# An antibody Fv on a sulfur relay protein, edit by edit

The starting design is an antibody Fv, a heavy (H:) and a light (L:) variable domain, sitting on a sulfur relay protein of the TusE/DsrC/DsvC family from Pseudomonadota. Every structure and every binding effect described here is a computed prediction, and none has been measured.

Target sequence: MSEARATADTLLIEGTEYRLDQGGYLLDSSCWTKGFAEAMAVKESLQLNPEHWQLIEFARNHYFRYDDTPAMRVLVKWTRKQFGNENGNSRYLYRLFPEGPGKQLSLLAGLPKPVSCI

Starting design: VH: EVQLVESGGDLVKPGGSLKLSCAASGFTFSDYAMSWVRQTPDKRLEWVATIYRRMTFVYYPDTVKGRFTISRDNAKNTLYLQMSSLKSEDTAMYYCTRGQKKGGALTGAMDYWGQGTSVTVSS VL: NIMMTQSPSSLAVSAGEKVTMNCKSSQSLLFNEDGENYLAWYQQKPGQSPKLLIYWASNRYSGVPDRFTGSGSGTDFTLTISSVQTEDLAVYYCHQGFPYRPWTFGGGTKLEIK

Residues are numbered straight along each chain shown, not by an antibody scheme. Those with a prefix belong to the binder; the others are called the target's.

In the starting model, CDR-H2 does most of the work. H:Phe57 sits among target Ser29, Tyr63, Phe64, Leu111 and Pro112, while H:Tyr52 and H:Tyr59 lie against target Phe64 from other positions. H:Arg53 forms salt bridges with target Asp67 and Asp68. CDR-H3 pairs with the backbone of target Arg65 through H:Leu106. The light chain adds L:Phe31 and L:Asp34 near target Arg65, and L:Tyr100 on target Phe64.

Each design below is compared with the parent, the best design up to that point. The starting design is the first parent.

## CDR-H2 against the target's 110s loop

Q: What happens with H:F57H/H:G104T/L:P99A? H:Phe57 fills the contact just described, while H:Gly104 only grazes target Tyr66 and L:Pro99 only grazes target Phe64.

A: The design is predicted to destabilize the complex, so the parent stays. The model gives no reliable placement for the new side chains. Histidine is more polar than phenylalanine and may suit these largely hydrophobic neighbors less well, but three edits share the result.

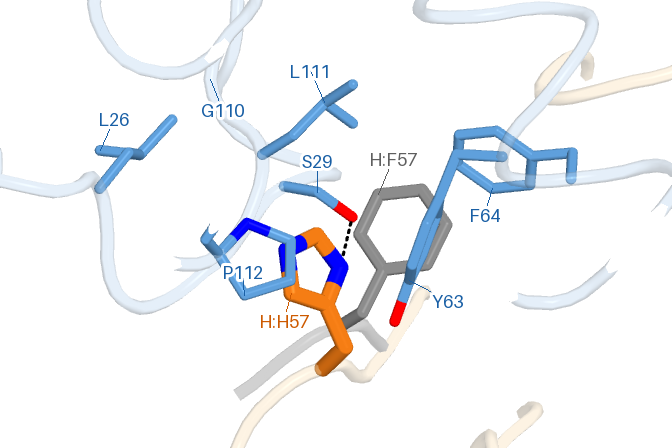
Close-up of H:F57H, with the old side chain gray, the new one orange, and target Leu26, Ser29, Tyr63, Phe64, Gly110, Leu111 and Pro112 blue. The close-ups each come from a single predicted structure, whose polar contacts are dashed; the text follows the consensus of the predictions, so the two can differ.

Q: And H:R54F/H:Y59N? H:Arg54 lies on target Pro112 and its side chain hydrogen-bonds to the backbone of target Lys113. H:Tyr59 packs against target Ser30 and Phe64.

A: This pair is disfavored by the calculation, and neither edit is kept. The new contacts cannot be read with confidence. A likely reason is that phenylalanine cannot make arginine's hydrogen bond and asparagine has no aromatic ring to offer Phe64; the two effects are not separated.

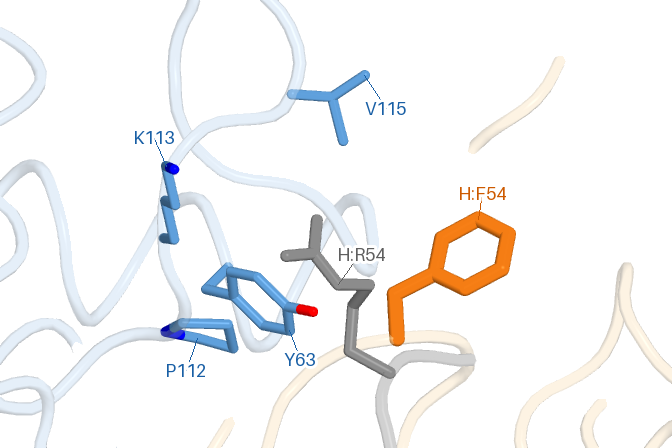
Close-up of H:R54F, the variant laid onto the earlier design's pose, with target Tyr63, Pro112, Lys113 and Val115.

## CDR-L1 beside Arg65 and Trp78

Q: What does H:G104N/L:F31E do? H:Gly104 still only grazes target Tyr66, and L:Phe31 packs on target Asn61 and Arg65.

A: It is predicted to stabilize the complex, and both edits enter the new parent. L:Glu31 now hydrogen-bonds to target Asn61, and H:Asn104 lightly touches target Arg65 and Tyr66. Nearby, L:Glu33 gains a hydrogen bond to target Trp78 and L:Pro99 packs on target Phe64. Polar side chains probably suit this polar patch, though the credit is shared.

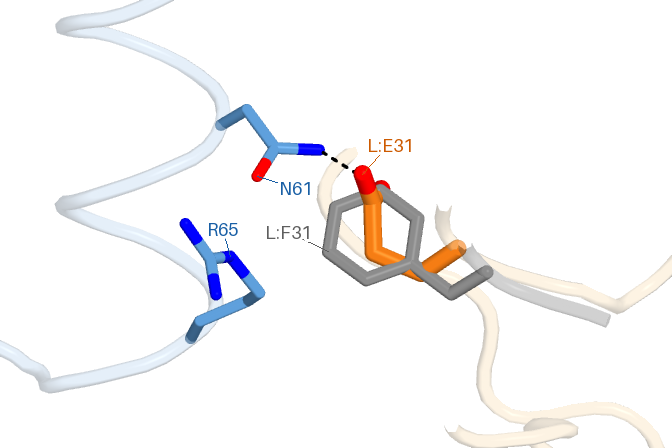
Close-up of L:F31E, with target Asn61 and Arg65.

Q: What if H:Y52R/H:N104G/L:E33D is made? H:Tyr52 packs on target Tyr63, Phe64 and Asp67. H:Asn104 makes its light contacts, and L:Glu33 packs on target Arg65 while hydrogen-bonding to Trp78.

A: The combination is predicted to be severely damaging, and the parent is unchanged. No dependable pose shows where the new side chains go. Losing the aromatic ring at H:52 is a plausible cause, since arginine cannot replace its stacking surface, but the design does not isolate it.

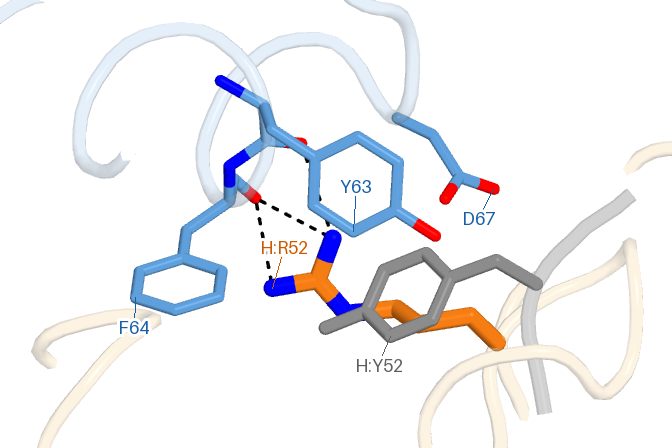
Close-up of H:Y52R, with target Tyr63, Phe64 and Asp67.

Q: What does L:E33G do by itself? L:Glu33 has the same contacts with target Arg65 and Trp78.

A: This single edit is predicted to destabilize the complex strongly, so glutamate remains. L:Gly33 merely brushes target Arg65. The hydrogen bond from L:Glu31 to target Asn61 also goes, as do the packing of L:Pro99 on Arg65 and of L:Tyr100 on Arg60; a new contact from H:Lys65 to target Cys31 does not make up for them. Glycine has neither the charge nor the side chain to reach these partners, which probably explains the loss.

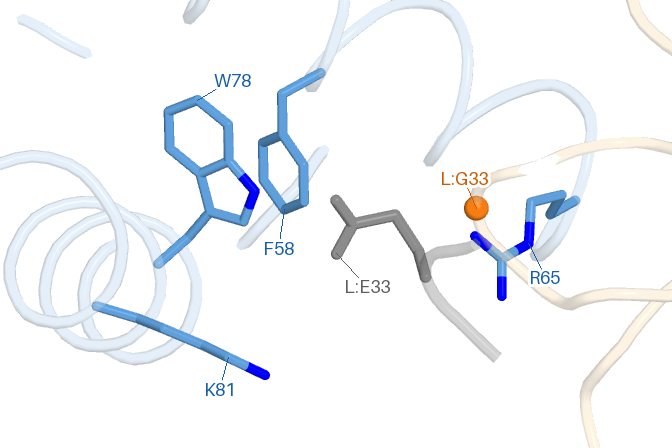
Close-up of L:E33G, with target Phe58, Arg65, Trp78 and Lys81.

## CDR-H2 and the light-chain edge

Q: How does H:R54Y/H:Y59L fare? H:Arg54 hydrogen-bonds to the backbone of target Lys113 and packs on Val115; H:Tyr59 again lies on target Ser30 and Phe64.

A: It is strongly disfavored by the calculation, and the parent stands. The modelled contacts are too uncertain to interpret. Tyrosine lacks arginine's charge and leucine lacks an aromatic ring, so either change could contribute.

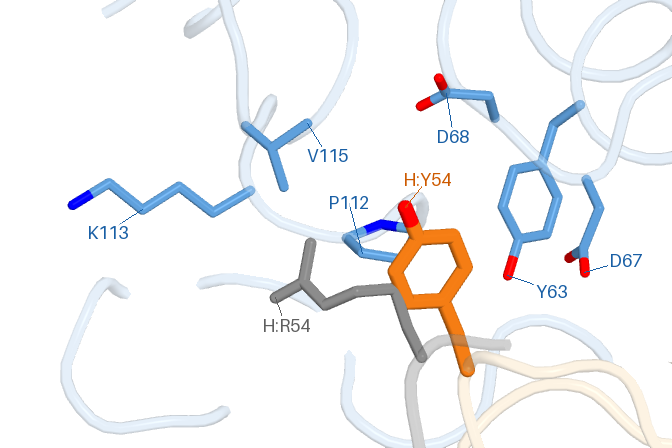
Close-up of H:R54Y, with target Tyr63, Asp67, Asp68, Pro112, Lys113 and Val115.

Q: What about H:Y59F/L:E31F/L:Y100E? H:Tyr59 keeps its usual partners, L:Glu31 hydrogen-bonds to target Asn61, and L:Tyr100 packs on target Arg60 and Phe64.

A: The trio is predicted to be advantageous and becomes the parent, with L:31 back to its original phenylalanine. H:Phe59 holds the same contacts as tyrosine did, and L:Phe31 again packs on target Asn61 and Arg65. L:Glu100 stays on Phe64 and adds a salt bridge with target Arg60, though L:Pro99 leaves Phe64. That opposite-charge pairing is a likely contributor, not a proven one.

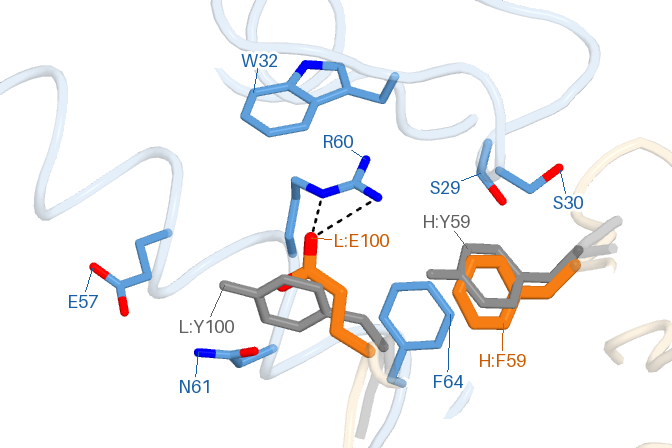
Close-up of L:Y100E and H:Y59F, with target Ser29, Ser30, Trp32, Glu57, Arg60, Asn61 and Phe64.

Q: Can H:F57L/L:D34A serve instead? H:Phe57 fills its five-residue contact, and L:Asp34 forms a salt bridge with target Arg65.

A: The pair is predicted to be damaging and is not adopted. H:Leu57 keeps target Ser29, Tyr63 and Pro112 but loses Phe64 and Leu111, while L:Ala34 has no steady contact. L:Tyr38 gains a hydrogen bond to Arg65 and L:Pro99 returns to Phe64, but L:Glu33 loses Trp78. A smaller side chain at one site and a missing charge at the other both fit the result.

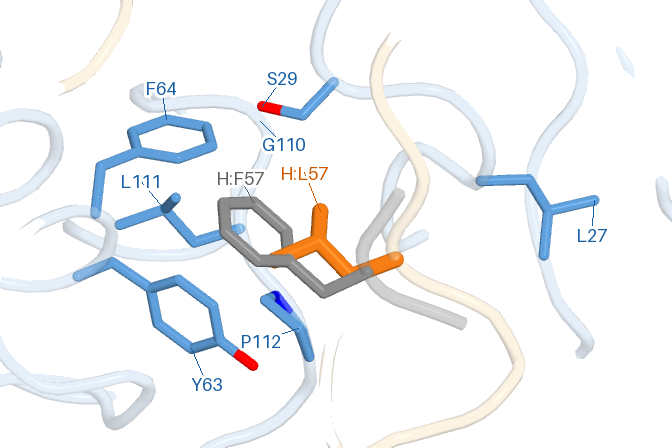
Close-up of H:F57L, with target Leu27, Ser29, Tyr63, Phe64, Gly110, Leu111 and Pro112.

Q: What follows from H:Y52R/H:T56V/H:F57H/L:E33D? H:Tyr52 and H:Phe57 hold their aromatic contacts, H:Thr56 grazes target Leu27 and Pro112, and L:Glu33 hydrogen-bonds to target Trp78.

A: A large destabilization is predicted, leaving the parent in place. The pose is too unsure to give new contacts. Two aromatic residues facing Tyr63 and Phe64 are replaced at once, a reasonable explanation that four joint edits cannot confirm.

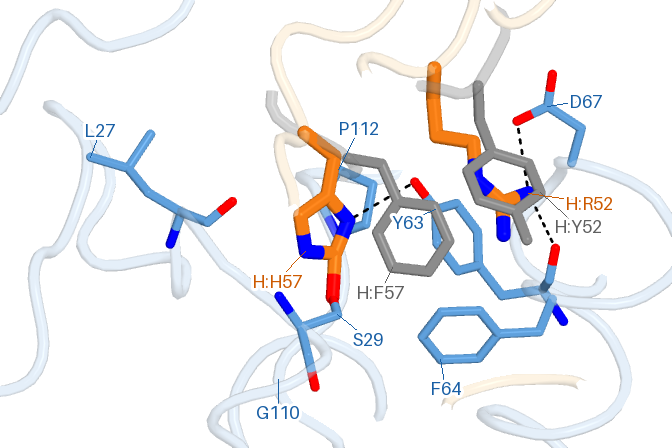
Close-up of H:F57H and H:Y52R, with target Leu27, Ser29, Tyr63, Phe64, Asp67, Gly110 and Pro112.

## The aromatic side chains of CDR-H2

Q: Does H:Y52F/H:F59Y matter? H:Tyr52 packs on target Tyr63, Phe64 and Asp67, and H:Phe59 on Ser30 and Phe64.

A: The swap is predicted to be tolerated, with essentially no change, so the parent is kept. Both new residues hold the old contacts, and H:Arg54 gains a salt bridge with target Asp68. The aromatic rings seem to matter more than the hydroxyls, although two opposing effects could cancel.

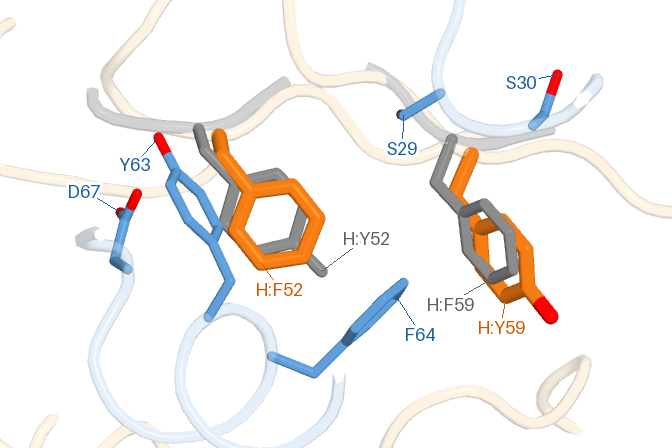
Close-up of H:Y52F and H:F59Y, with target Ser29, Ser30, Tyr63, Phe64 and Asp67.

Q: How does H:F57H/L:F31L do? H:Phe57 has its familiar partners, and L:Phe31 packs on target Asn61 and Arg65.

A: It is predicted to destabilize the complex by a wide margin, and the parent remains. H:His57 hydrogen-bonds to target Ser29 and Tyr63 and packs on Tyr63, Phe64 and Pro112, but Leu111 is lost. L:Leu31 keeps only Arg65. H:Arg54 gains a salt bridge with Asp68, while H:Tyr52, H:Val58 and H:Phe59 each lose a contact. New polar bonds apparently do not repay the lost hydrophobic packing.

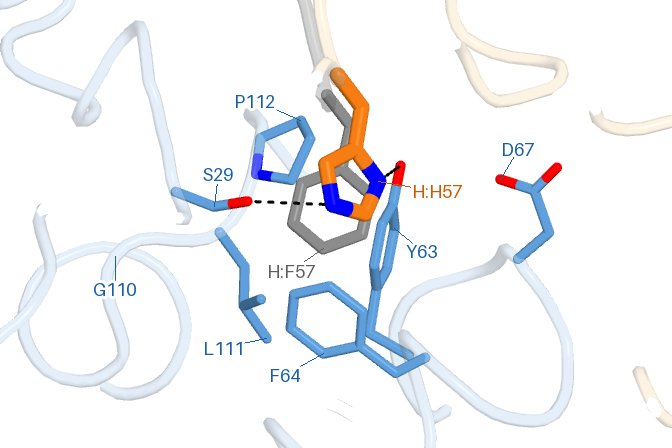
Close-up of H:F57H, with target Ser29, Tyr63, Phe64, Asp67, Gly110, Leu111 and Pro112.

Q: What does H:Y52S show alone? H:Tyr52 packs on target Tyr63, Phe64 and Asp67.

A: This lone edit is strongly disfavored by the calculation, and tyrosine stays. The model does not place the serine reliably. Serine is small and has no ring, so it probably leaves much of the tyrosine's contact unfilled.

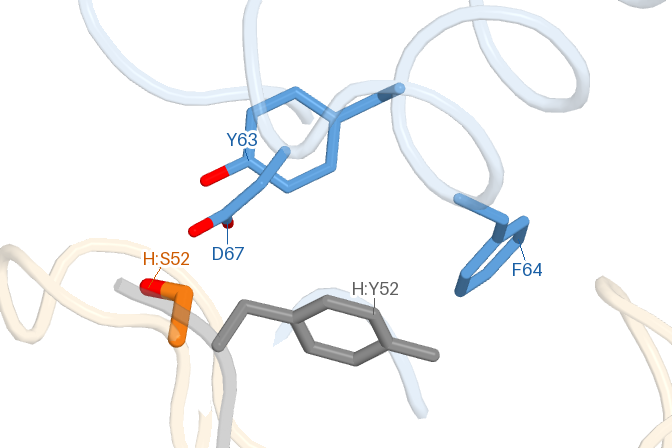
Close-up of H:Y52S, with target Tyr63, Phe64 and Asp67.

## The light-chain loops around Phe64 and Arg65

Q: And L:E33V, also alone? L:Glu33 hydrogen-bonds to target Trp78.

A: The edit is predicted to be damaging, so the parent is retained. L:Val33 only skims target Asn61. L:Tyr38 gains a hydrogen bond to Arg65, but H:Lys65 loses its packing on Ser30 and L:Pro99 its packing on Arg65. Valine's side chain cannot hydrogen-bond to Trp78, the likeliest reason.

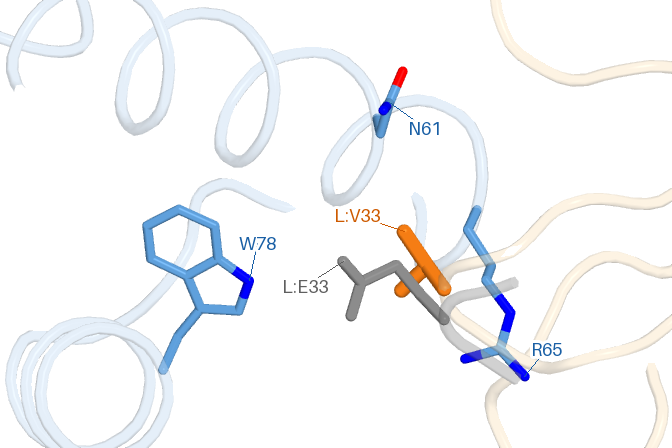
Close-up of L:E33V, with target Asn61, Arg65 and Trp78.

Q: What does L:R101P change? L:Arg101 has no steady contact with the target.

A: The substitution is predicted to stabilize the complex, and proline joins the parent. L:Pro101 packs on target Phe64, a fitting hydrophobic match. It outweighs some losses: H:Tyr52 leaves Tyr63, H:Val58 leaves Asp28 and H:Leu106 leaves Asp67.

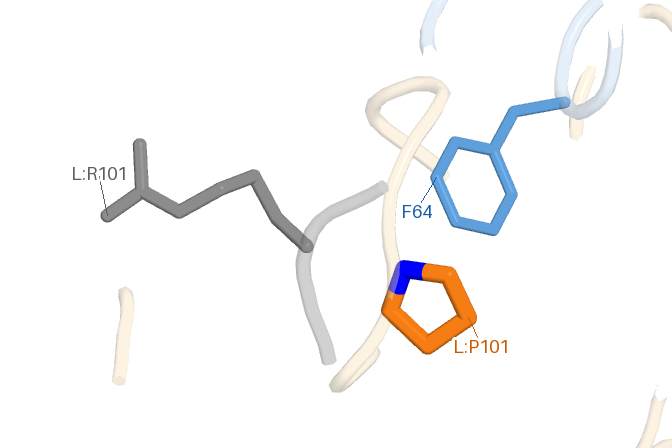
Close-up of L:R101P, with target Phe64.

## CDR-H3 and the light chain together

Q: What about H:G99A/H:L106Y/L:E33D/L:P99M? H:Gly99 touches nothing steadily. H:Leu106 pairs with the backbone of target Arg65 and packs on it, as does L:Pro99. L:Glu33 lightly touches target Phe58, Arg65 and Trp78.

A: The set is favored by the calculation, and all four edits carry forward. H:Tyr106 keeps the backbone pairing and packs on Arg65 and Asp67; L:Met99 covers Asn61 and Arg65; L:Asp33 hydrogen-bonds to Trp78. L:Trp103 also reaches Phe64, while H:Ala99 still makes no steady contact. Larger side chains at H:106 and L:99 plausibly help, but no edit is isolated.

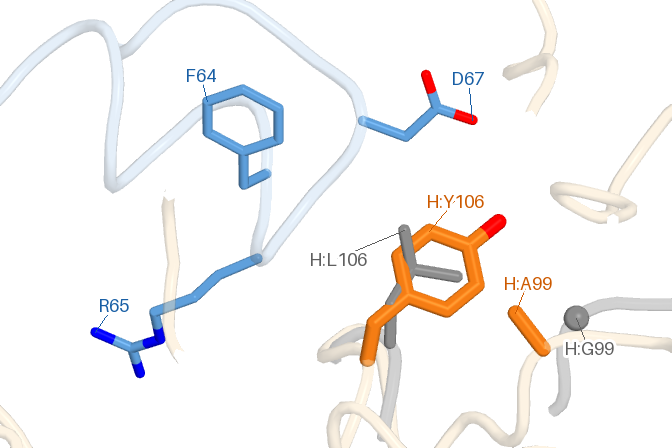
Close-up of H:L106Y and H:G99A, with target Phe64, Arg65 and Asp67.

Q: Finally, what of H:F57Q/H:F59S/L:F31L/L:D34N? H:Phe57 and H:Phe59 pack around target Ser29 and Phe64, L:Phe31 on Asn61 and Arg65, and L:Asp34 forms its salt bridge with Arg65.

A: The group is predicted to be highly damaging, and the parent stands. H:Gln57 hydrogen-bonds to Ser29, Tyr63 and the backbone of Leu27, but packs only on Pro112. H:Ser59 barely reaches Asp28 and Ser30, L:Leu31 keeps only Arg65, and L:Asn34 packs there without a salt bridge. Lost aromatic surface and lost charge are both likely causes.

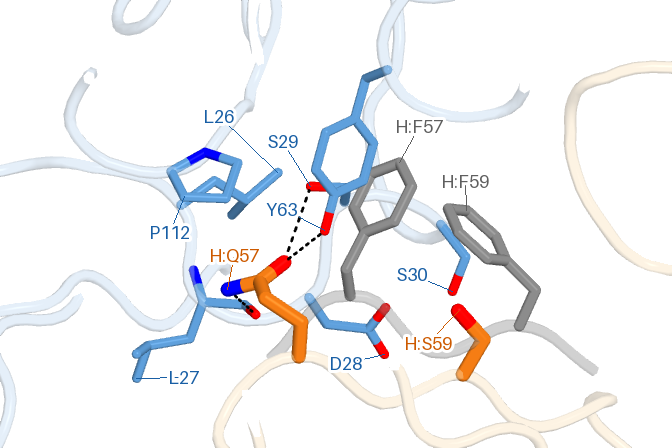
Close-up of H:F57Q and H:F59S, with target Leu26, Leu27, Asp28, Ser29, Ser30, Tyr63 and Pro112.

## The best design and what this target wants

The best design is the last parent. It carries H:Y59F/H:G99A/H:G104N/H:L106Y and L:E33D/L:P99M/L:Y100E/L:R101P, and is predicted to bind far better than the starting design.

Final design: VH: EVQLVESGGDLVKPGGSLKLSCAASGFTFSDYAMSWVRQTPDKRLEWVATIYRRMTFVFYPDTVKGRFTISRDNAKNTLYLQMSSLKSEDTAMYYCTRAQKKGNAYTGAMDYWGQGTSVTVSS VL: NIMMTQSPSSLAVSAGEKVTMNCKSSQSLLFNDDGENYLAWYQQKPGQSPKLLIYWASNRYSGVPDRFTGSGSGTDFTLTISSVQTEDLAVYYCHQGFMEPPWTFGGGTKLEIK

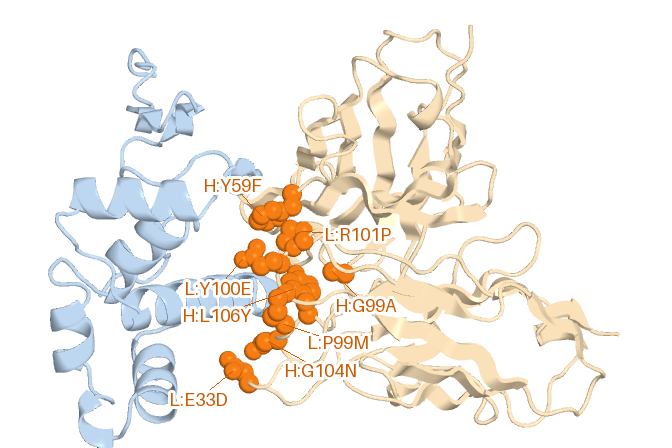
The whole final complex, with the target pale blue, the binder pale orange, and the side chains that differ from the start as orange spheres.

The predictions favor aromatic side chains in CDR-H2. At H:52, tyrosine or phenylalanine serves, and serine alone is costly. At H:57, phenylalanine is best kept: histidine, leucine and glutamine appear only in losing designs, though always with other edits. H:59 accepts phenylalanine or tyrosine, while asparagine, leucine and serine share in losses. Arginine at H:54 also looks worth keeping, with the same doubt.

On the light chain, the predictions favor acids facing the target's basic and polar groups. At L:33, glycine and valine each hurt alone; aspartate appears in both favored and disfavored sets. Aspartate at L:34 and glutamate at L:100 pair with target Arg65 and Arg60, but neither is tested alone. Proline at L:101 helps by itself. Larger residues at H:106 and L:99 belong to a favored set, without separate proof.

What to avoid, then, is trading ring surface near target Tyr63 and Phe64 for small or polar groups, or removing the acids near Arg65 and Trp78.